# Supplementary note: a nanobody on the helical face of ribosomal protein uL29

## The surface covered

The binder lay across the side of two neighboring helices, a surface with small hydrophobic patches set among many charged and polar side chains. The target was the bacterial large ribosomal subunit protein uL29, and the binder was a nanobody that met it mainly through CDR1 and CDR2. All structures and binding effects described here were computed, not measured. Residues are numbered sequentially along each chain, not by an antibody scheme.

Target (uL29): MSKARDELNILRNLSDEELLRRVDELKRTLFALRSLVKIEGKGNSGQIRNAKKEIARILTIIRERQISKEKNTYKK

Starting nanobody: QVQLVESGGGLVQAEGSLRLSCLVSGDIGSVFSIGWYRQAPGKQREFVARINNYNYPTYADSVRGRFTISKDNSKKTLYLQMGSLQPEDTAVYYCRLIEGGSYWGQGTQVTVSS

Modelled complex:
């Protein structure tokens, strides 16, 4: 069972507020990882890629929830 | 199952230092984030510091520059080095692991006298 699938299942159980906090933390982490590359001259490309992927997964979940809410507006 | 055991609390004079430890029963290097919260008498539990699986630390404004969070994956231990302690830092300090939900330790009391 892949680590990415386990993480996705965990993320889908988080509230919107928890997901947004996680995105904010990951964006700060991504900025720090990119700054470290400039200072040390070593690639953190695997960590940068993984952080970008995690952000993308969270934003996808948030967008999916937003679309579901928009479809429900017809009930009013 | 994950268990978290805090230690290192105690009574210390203002401007003093303490080092808290949190022993984790699981692999500390593979979790999304692990950190410290504290609860003073009559207040809600508040964030202190956390470190994620990319080794990036985040601090509350009230402790930035005075506290340092670190982890040792080989010892499965999270640390909080607390310096320049003030009476307002008095609280029960809790270790928290964030892995899709929250796991909390039992807490360790820190008391700073003036």
């Amino acid at each position: 069972m892949s680590k990415a699938r386990d993480e996705l299942n965990i993320l889908r159980n988080l509230s919107d507020e928890e997901l947004l906090r996680r995105v904010d933390e990951l964006k700060r982490t991504l900025f720090a990882l990119r700054s470290l590359v400039k200072i040390e001259g070593k690639g953190n490309s695997g960590q940068i890629r993984n952080a970008k992927k995690e952000i993308a997964r969270i934003l996808t979940i948030i967008r999916e929830r937003q679309i579901s809410k928009e479809k429900n507006t017809y009930k009013k | 199952q994950v268990q978290l055991v805090e230690s290192g609390g105690g009574l210390v004079q203002a401007e003093g230092s303490l080092r808290l430890s949190c022993l984790v029963s699981g692999d500390i290097g593979s979790v999304f984030s692990i950190g410290w919260y504290r609860q003073a008498p009559g207040k809600q539990r508040e964030f202190v510091a956390r470190i994620n699986n990319y080794n990036y630390p985040t601090y509350a404004d009230s402790v930035r520059g005075r506290f340092t969070i670190s982890k040792d994956n080989s010892k499965k231990t999270l640390y909080l080095q607390m310096g320049s302690l003030q009476p307002e830092d008095t609280a029960v300090y809790y270790c928290r692991l964030i892995e899709g939900g929250s796991y909390w330790g039992q807490g360790t009391q820190v008391t700073v006298s003036s």

In the starting model, the binder's Phe32 (CDR1) sat against the target's Arg22, Leu26 and Glu54. From CDR2, Arg50 formed a salt bridge with Glu25, Asn52 a hydrogen bond with Thr29, and Tyr54 and Tyr56 lay along the helices. Each round tested one or two swaps on the incumbent, the best design so far.

## CDR1 and CDR2 across the helix pair

The first round made p.Phe32Asn in CDR1. Phe32 rested on the target's Arg22, Leu26 and Glu54. On this prediction, the swap would make binding weaker, and the incumbent stayed. The model did not settle on a reliable placement for Asn32, so its contacts are unknown. A likely reason is that a small polar side chain could not replace the aromatic surface lying on Leu26.

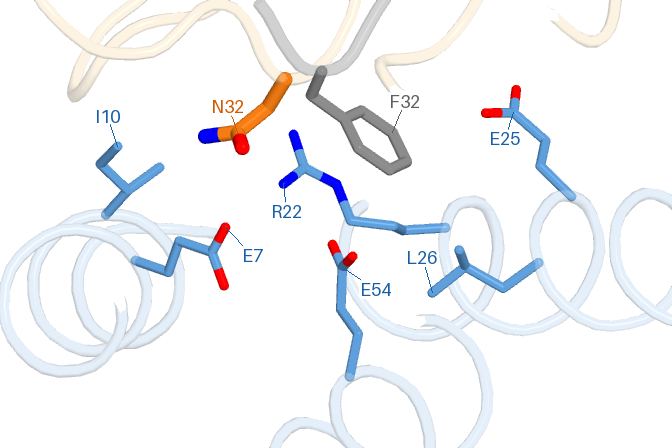
Close-up of p.Phe32Asn, with the old side chain in gray, the new one in orange and target residues, including Arg22, Leu26 and Glu54, in blue. Only one of the repeated predictions is pictured each time, with dashes for its possible hydrogen bonds; the text goes by what most predictions agree on, which may be fewer bonds.

The next round made p.Tyr54Phe in CDR2. Tyr54 packed against the target's Leu26, Thr29, Gln47, Asn50 and Ala51, and its side chain hydrogen-bonded to the backbone of Ala51. The swap was predicted to be unfavorable for binding and was dropped. No trustworthy pose came with it, but the two side chains differ only by a hydroxyl, so loss of that hydrogen bond probably mattered.

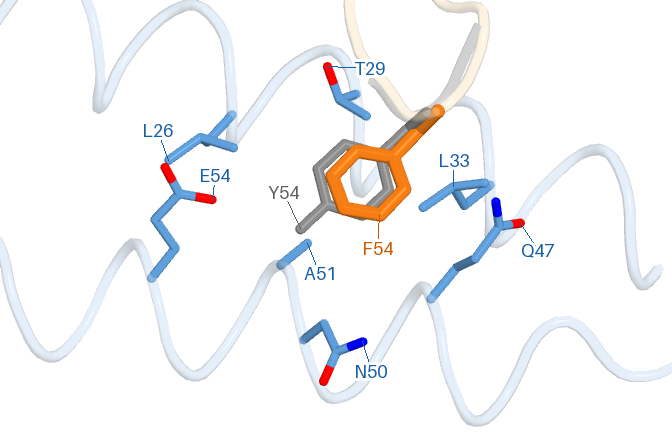
Close-up of p.Tyr54Phe laid onto the earlier design's pose, with the target's Leu26, Thr29, Asn50 and Ala51 among the residues drawn.

Two CDR2 swaps then came together, p.Tyr54Gln + p.Tyr56Glu. Tyr54 had the contacts just described, while Tyr56 covered the target's Arg28, Thr29 and Ala32. One would expect the double variant, compared with the incumbent, to bind the target more weakly, so it was not kept. Its interface could not be modeled with confidence. Both swaps removed an aromatic ring, which may explain the loss, but the round could not divide the blame between them.

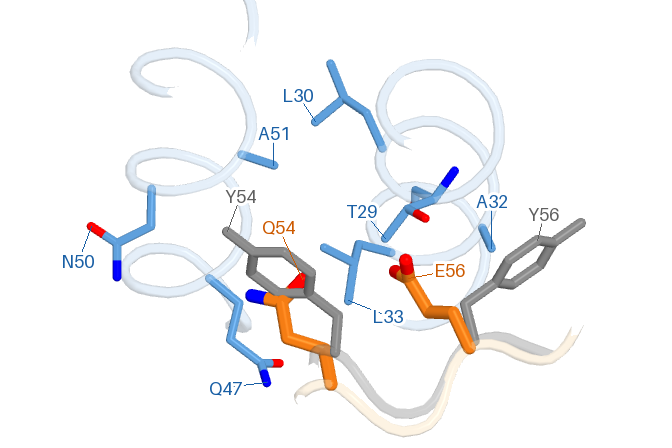
Close-up of p.Tyr54Gln + p.Tyr56Glu laid onto the earlier design's pose, with the target's Thr29, Ala32, Gln47, Asn50 and Ala51 among the residues drawn.

## The CDR1 tip

The following round made p.Val31Leu. Val31 had no steady contact with the target. With this swap, binding would probably be improved, according to the model, and the variant became the incumbent. The pose shifted, and Leu31 now packed on the target's Glu7, Ile10, Leu11 and Glu54. Ser30 gained a hydrogen bond to Glu7, Asn53 one to Arg22, and Arg96 a salt bridge with Glu18, while Phe32 gave up its packing on Arg22 and Glu54. The longer hydrophobic side chain probably helped by reaching Ile10 and Leu11.

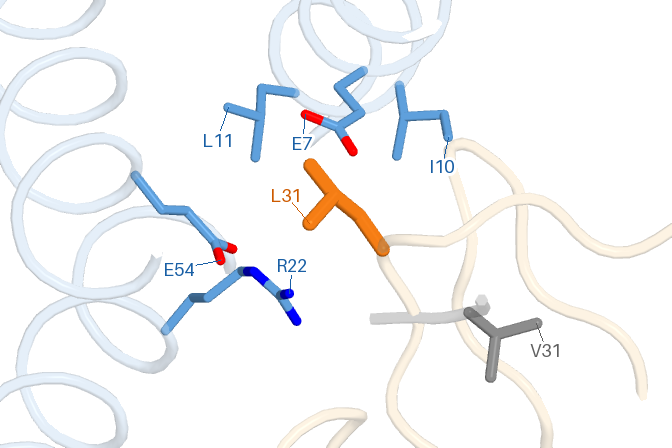
Close-up of p.Val31Leu, with the old binder laid onto the new pose and the target's Glu7, Ile10, Leu11, Arg22 and Glu54 drawn.

On that design, p.Leu31Ile + p.Ser33Ile was tried. Leu31 held the contacts just gained, and Ser33 only grazed the target's Arg22 and Glu25. Seemingly, the double variant's predicted affinity was much lower than the incumbent's, and it was set aside. No dependable contacts were available for either isoleucine. A greasy side chain at position 33, close to two charged residues, may have been poorly suited, but this pair alone could not show which swap did the harm.

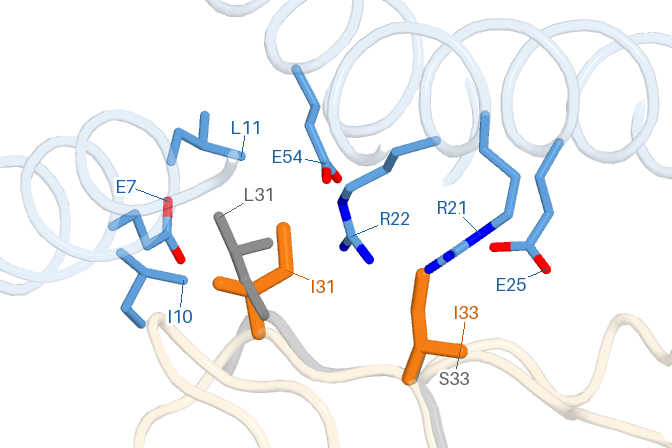
Close-up of p.Leu31Ile + p.Ser33Ile laid onto the earlier design's pose, with the target's Glu7, Ile10, Leu11, Arg22 and Glu25 among the residues drawn.

## CDR3 and its CDR2 neighbors

Attention moved to CDR3 with p.Gly100Arg. Gly100 came near the target's Ile10, Asn13 and Leu14 without making real contact. Relative to the incumbent, the swap made the nanobody a better predicted binder, and it was carried forward. Arg100 packed on Ile10, and Asn52 and Thr58 each gained a hydrogen bond to Glu25. Glu99 moved its packing from Ile10 to Leu14, while Tyr54's bond to the Ala51 backbone and the Arg96–Glu18 salt bridge were lost. Plausibly, a long side chain filled space that glycine had left empty.

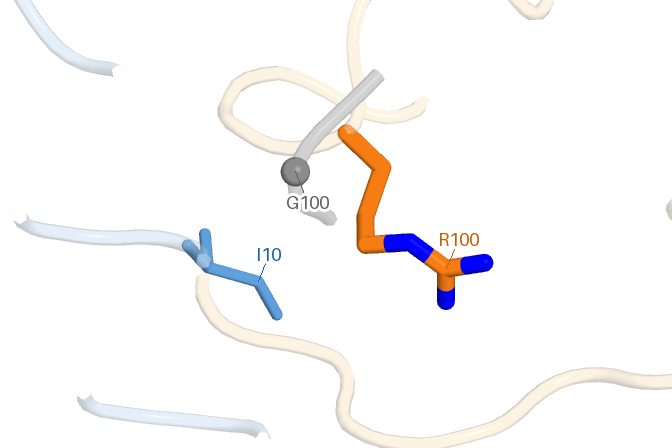
Close-up of p.Gly100Arg, with the old binder laid onto the new pose and the target's Ile10 drawn.

Next came p.Phe32Asp + p.Asn52Ile. In the incumbent, Phe32 packed on the target's Glu7, Ile10, Leu11 and Arg22, and Asn52 hydrogen-bonded to Glu25 and Thr29. On this prediction, the pair would make binding much weaker, and the incumbent remained. The new contacts could not be resolved. Aspartate gives up hydrophobic packing and isoleucine cannot hydrogen-bond through its side chain, so either swap, or both, may have been costly.

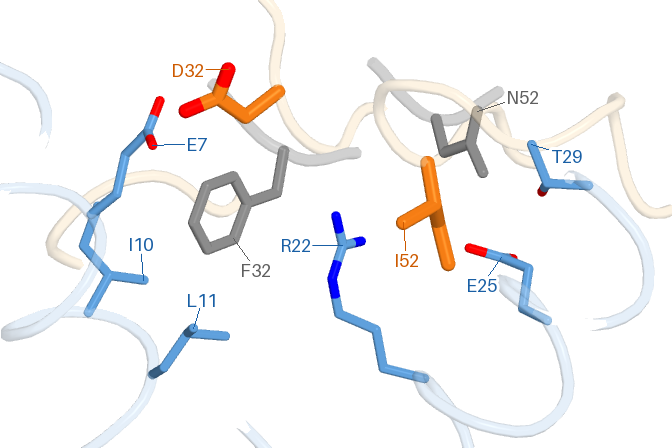
Close-up of p.Phe32Asp + p.Asn52Ile laid onto the earlier design's pose, with the target's Glu7, Ile10, Leu11, Arg22, Glu25 and Thr29 drawn.

The round after that made p.Tyr54Val. Tyr54 now packed on the target's Leu26, Thr29, Asn50 and Ala51, with hydrogen bonds to the backbone of Asn50 and to Glu54. The swap was predicted to be strongly unfavorable for binding, and it went no further. Val54 had no clear modeled position. Valine is smaller and has no hydroxyl, so packing and hydrogen bonding were probably both reduced.

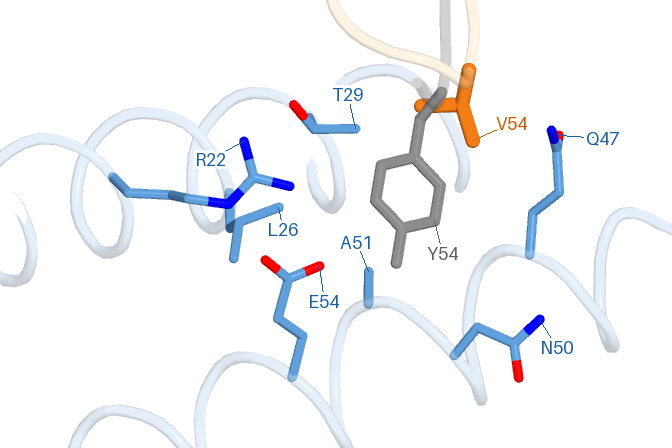
Close-up of p.Tyr54Val laid onto the earlier design's pose, with the target's Leu26, Thr29, Asn50, Ala51 and Glu54 among the residues drawn.

CDR2 and CDR3 were then changed together, by p.Asn53Asp + p.Ile98Leu. Asn53 hydrogen-bonded to the target's Arg22, while Ile98 had no steady contact. One would expect this variant, compared with the incumbent, to bind the target more tightly, and it took over as incumbent. Asp53 formed a salt bridge with Arg22, and Leu98 still touched nothing steadily. Arg100 gained a salt bridge with Asp6, and Tyr54 regained Gln47 and the Ala51 backbone but lost its bond to Glu54. The bonds from Asn52 and Thr58 to Glu25 also went. Opposite charges at Asp53 and Arg22 offer a likely reason, though the share owed to Leu98 is unknown.

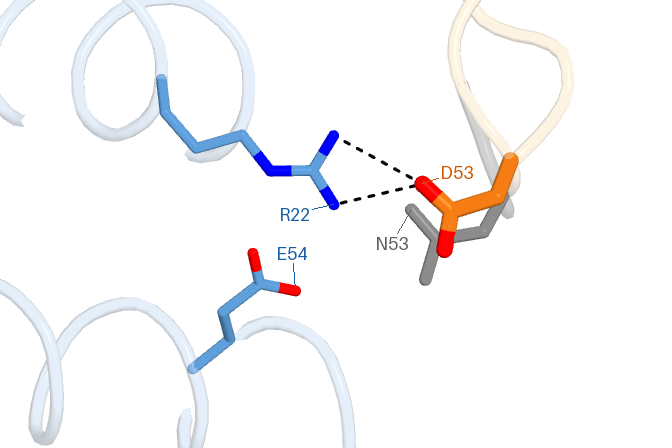
Close-up of p.Asn53Asp, with the target's Arg22 and Glu54 drawn.

## CDR1, buried and exposed

Back in CDR1, p.Ile34Leu was tested. Ile34 had no steady contact with the target. If this swap were made, predicted binding would probably be untouched, and the incumbent was retained. Leu34 made no steady contact either. Exchanging similar hydrophobic side chains away from the interface would be expected to change little.

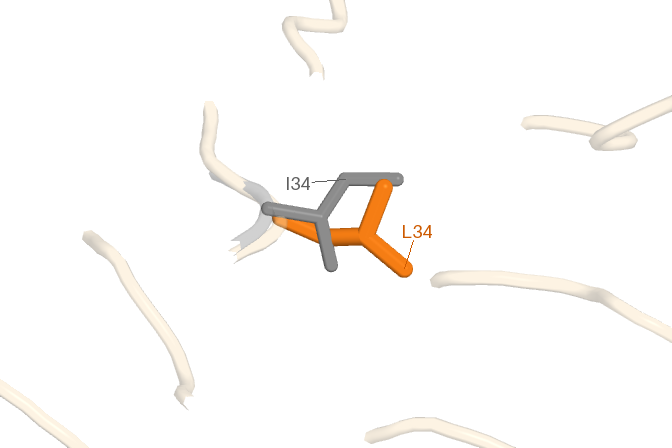
Close-up of p.Ile34Leu, with no target residue close enough to be drawn.

A neighboring swap, p.Ser30Pro, followed. Ser30 hydrogen-bonded to the target's Glu7. Seemingly, the variant's predicted affinity was much lower than the incumbent's, so serine stayed. Pro30 packed on Lys3, Glu7 and Ile10, Leu31 picked up Ile10, and Asn52 regained Glu25. Against this, the hydrogen bond from Phe32's backbone to Arg22 disappeared, as did Glu99's packing on Leu14 and Arg22. Proline's side chain cannot hydrogen-bond to Glu7, which may be part of the cost.

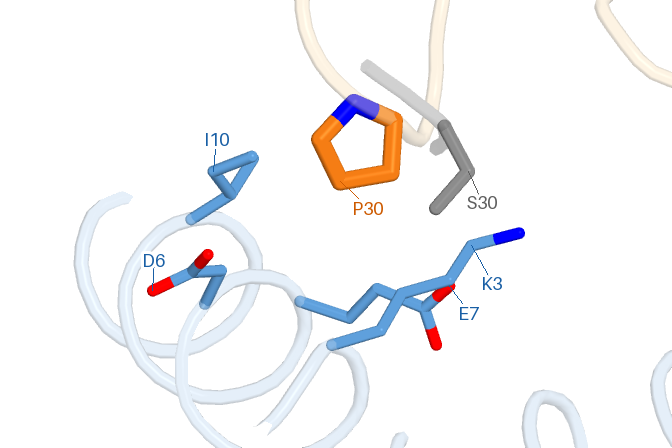
Close-up of p.Ser30Pro, with the target's Lys3, Asp6, Glu7 and Ile10 drawn.

## CDR3 against the first helix, with CDR1 beside it

The next round paired p.Thr58Ile + p.Arg100Ser. Thr58 merely skimmed the target's Glu25, whereas Arg100 formed a salt bridge with Asp6 and packed on Ile10. Relative to the incumbent, the pair made the nanobody a far poorer predicted binder, and it was rejected. The model was unsure where the new side chains went. Serine is short and uncharged, so losing the link to Asp6 is a plausible cause, but Ile58 may have contributed.

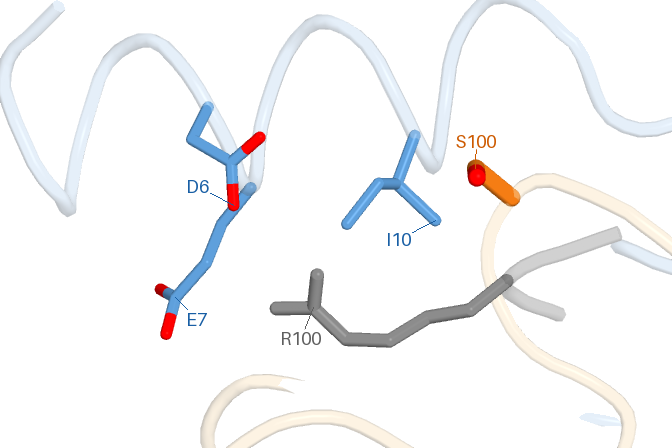
Close-up of p.Arg100Ser laid onto the earlier design's pose, with the target's Asp6, Glu7 and Ile10 drawn.

Another pair was p.Leu31Arg + p.Arg100Tyr. Leu31 packed on the target's Glu7, Leu11, Arg22 and Glu54, and Arg100 was placed as before. On this prediction, binding would become much weaker, and the incumbent held. Neither new residue had a reliable pose. Tyrosine keeps bulk but not the positive charge facing Asp6, and arginine replaces a hydrophobic contact. The two effects could not be told apart.

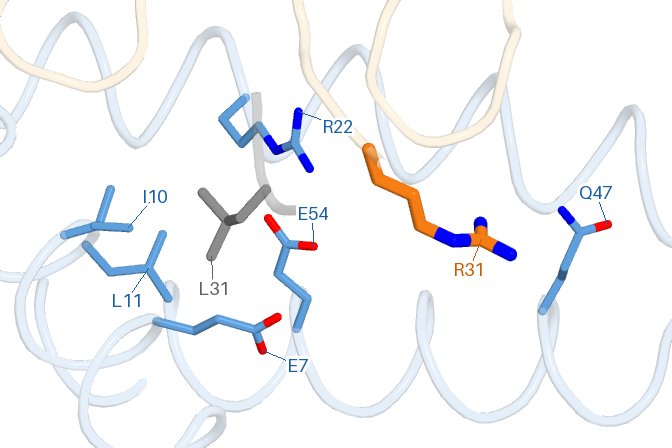
Close-up of p.Leu31Arg laid onto the earlier design's pose, with the target's Glu7, Leu11, Arg22 and Glu54 among the residues drawn.

Then came p.Leu31Asp + p.Asn52Gln. Leu31 had the same four neighbors, and Asn52 hydrogen-bonded to the target's Thr29. The pair was predicted to be highly unfavorable for binding and was discarded. Its contacts remained undetermined. Aspartate would put a negative charge near Glu7 and Glu54, a probable source of trouble, though the longer glutamine could also have mattered.

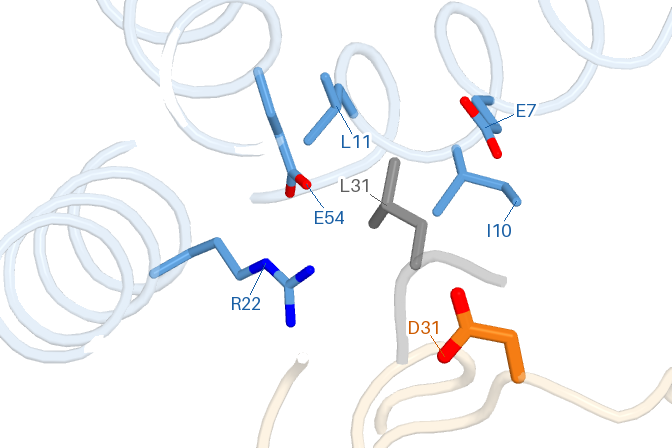
Close-up of p.Leu31Asp laid onto the earlier design's pose, with the target's Glu7, Ile10, Leu11, Arg22 and Glu54 drawn.

A single swap, p.Leu31Ile, was tried at the same position. Leu31's neighbors were unchanged. One would expect the variant, compared with the incumbent, to bind the target more weakly, and leucine was kept. Ile31 packed on Glu7, Ile10, Leu11 and Arg22, but not Glu54. Elsewhere, Tyr54 lost Asn50, Glu99 lost Arg22, and Arg100 lost its salt bridge with Asp6. Since size and polarity are nearly equal, the difference in side-chain shape is the likeliest cause.

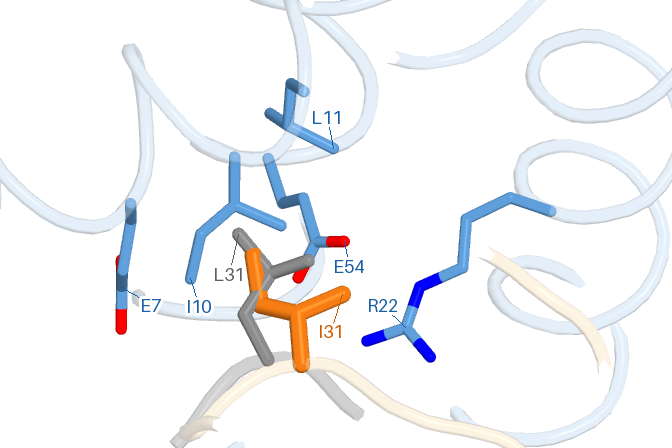
Close-up of p.Leu31Ile, with the target's Glu7, Ile10, Leu11, Arg22 and Glu54 drawn.

CDR3 was revisited with p.Arg100Glu, replacing the residue that paired with the target's Asp6 and packed on Ile10. If this swap were made, predicted binding would probably be badly compromised, and it was not adopted. Glu100 hydrogen-bonded to and packed on Asn13, and Phe32 gained Ile10, Leu11 and Arg22. However, Ser30 lost Glu7, and Leu31 lost Leu11 and Glu54. Reversing the charge beside Asp6 probably turned attraction into repulsion.

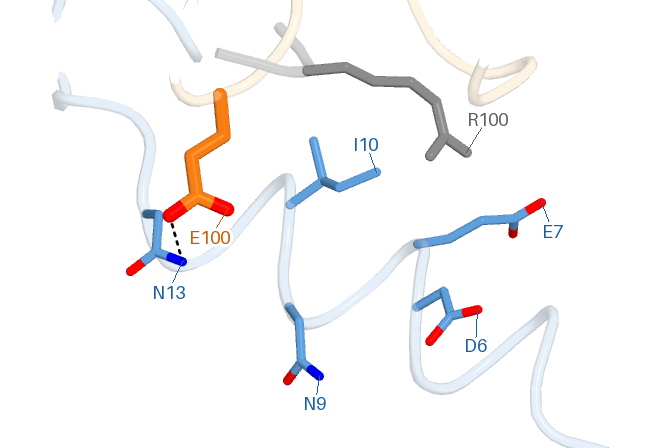
Close-up of p.Arg100Glu, with the target's Asp6, Glu7, Asn9, Ile10 and Asn13 drawn.

## The outer edge of CDR2

At the edge of CDR2, p.Tyr56Asp was made. Tyr56 packed on the target's Arg28, Thr29 and Ala32. Seemingly, the variant's predicted affinity was much lower than the incumbent's, and tyrosine remained. Asp56 could not be placed with confidence. Its charge is opposite to that of Arg28, yet this evidently did not make up for the lost aromatic packing.

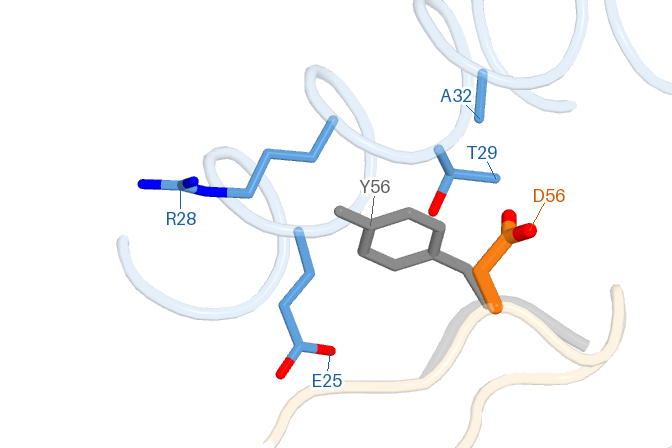
Close-up of p.Tyr56Asp laid onto the earlier design's pose, with the target's Glu25, Arg28, Thr29 and Ala32 drawn.

## The assembled interface

The best design overall was the one carrying p.Val31Leu + p.Asn53Asp + p.Ile98Leu + p.Gly100Arg. It was predicted to bind far better than the starting nanobody, with a confidently modeled interface.

Final nanobody: QVQLVESGGGLVQAEGSLRLSCLVSGDIGSLFSIGWYRQAPGKQREFVARINDYNYPTYADSVRGRFTISKDNSKKTLYLQMGSLQPEDTAVYYCRLLERGSYWGQGTQVTVSS

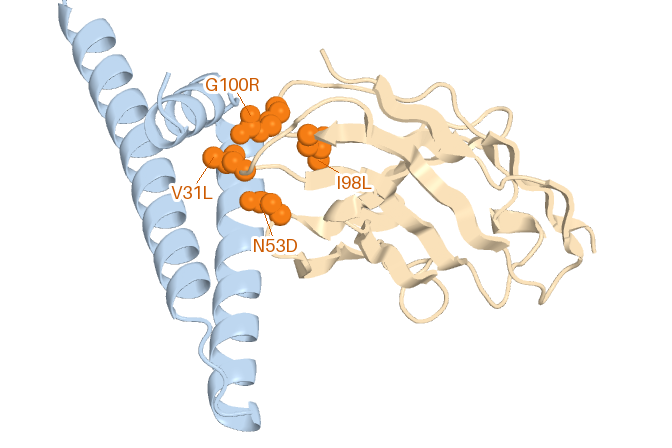
The whole final complex, with the target in pale blue, the binder in pale orange and the side chains that differ from the start as orange spheres.

## What this target wants from a binder

The predictions favored a hydrophobic, leucine-shaped side chain at binder position 31, against the target's Glu7, Leu11, Arg22 and Glu54. Valine and isoleucine were poorer there, and charged replacements fared badly, though only in pairs. Position 32 favored an aromatic residue over asparagine, and serine at position 30 suited Glu7 better than proline.

In CDR2, position 54 needed both the ring and the hydroxyl of tyrosine, over Leu26, Thr29 and the second helix. Position 56 also favored tyrosine, and an acid there was costly despite nearby Arg28. An acid at position 53 suited Arg22, although it arrived together with Leu98. Asn52 bonded to Thr29, but its replacements were tested only in pairs, so its own weight is uncertain. Arg50 kept its salt bridge with Glu25 despite the like charge of nearby Arg21, and was never varied.

In CDR3, position 100 favored a long, positively charged side chain that could pack on Ile10 and pair with Asp6. Glutamate there was clearly disfavored, while serine and tyrosine failed only alongside other swaps. Overall, the predictions advised matching hydrophobic side chains to the small greasy patches, placing opposite charges beside Asp6 and Arg22, and avoiding acids near Asp6, Glu7 and Glu54.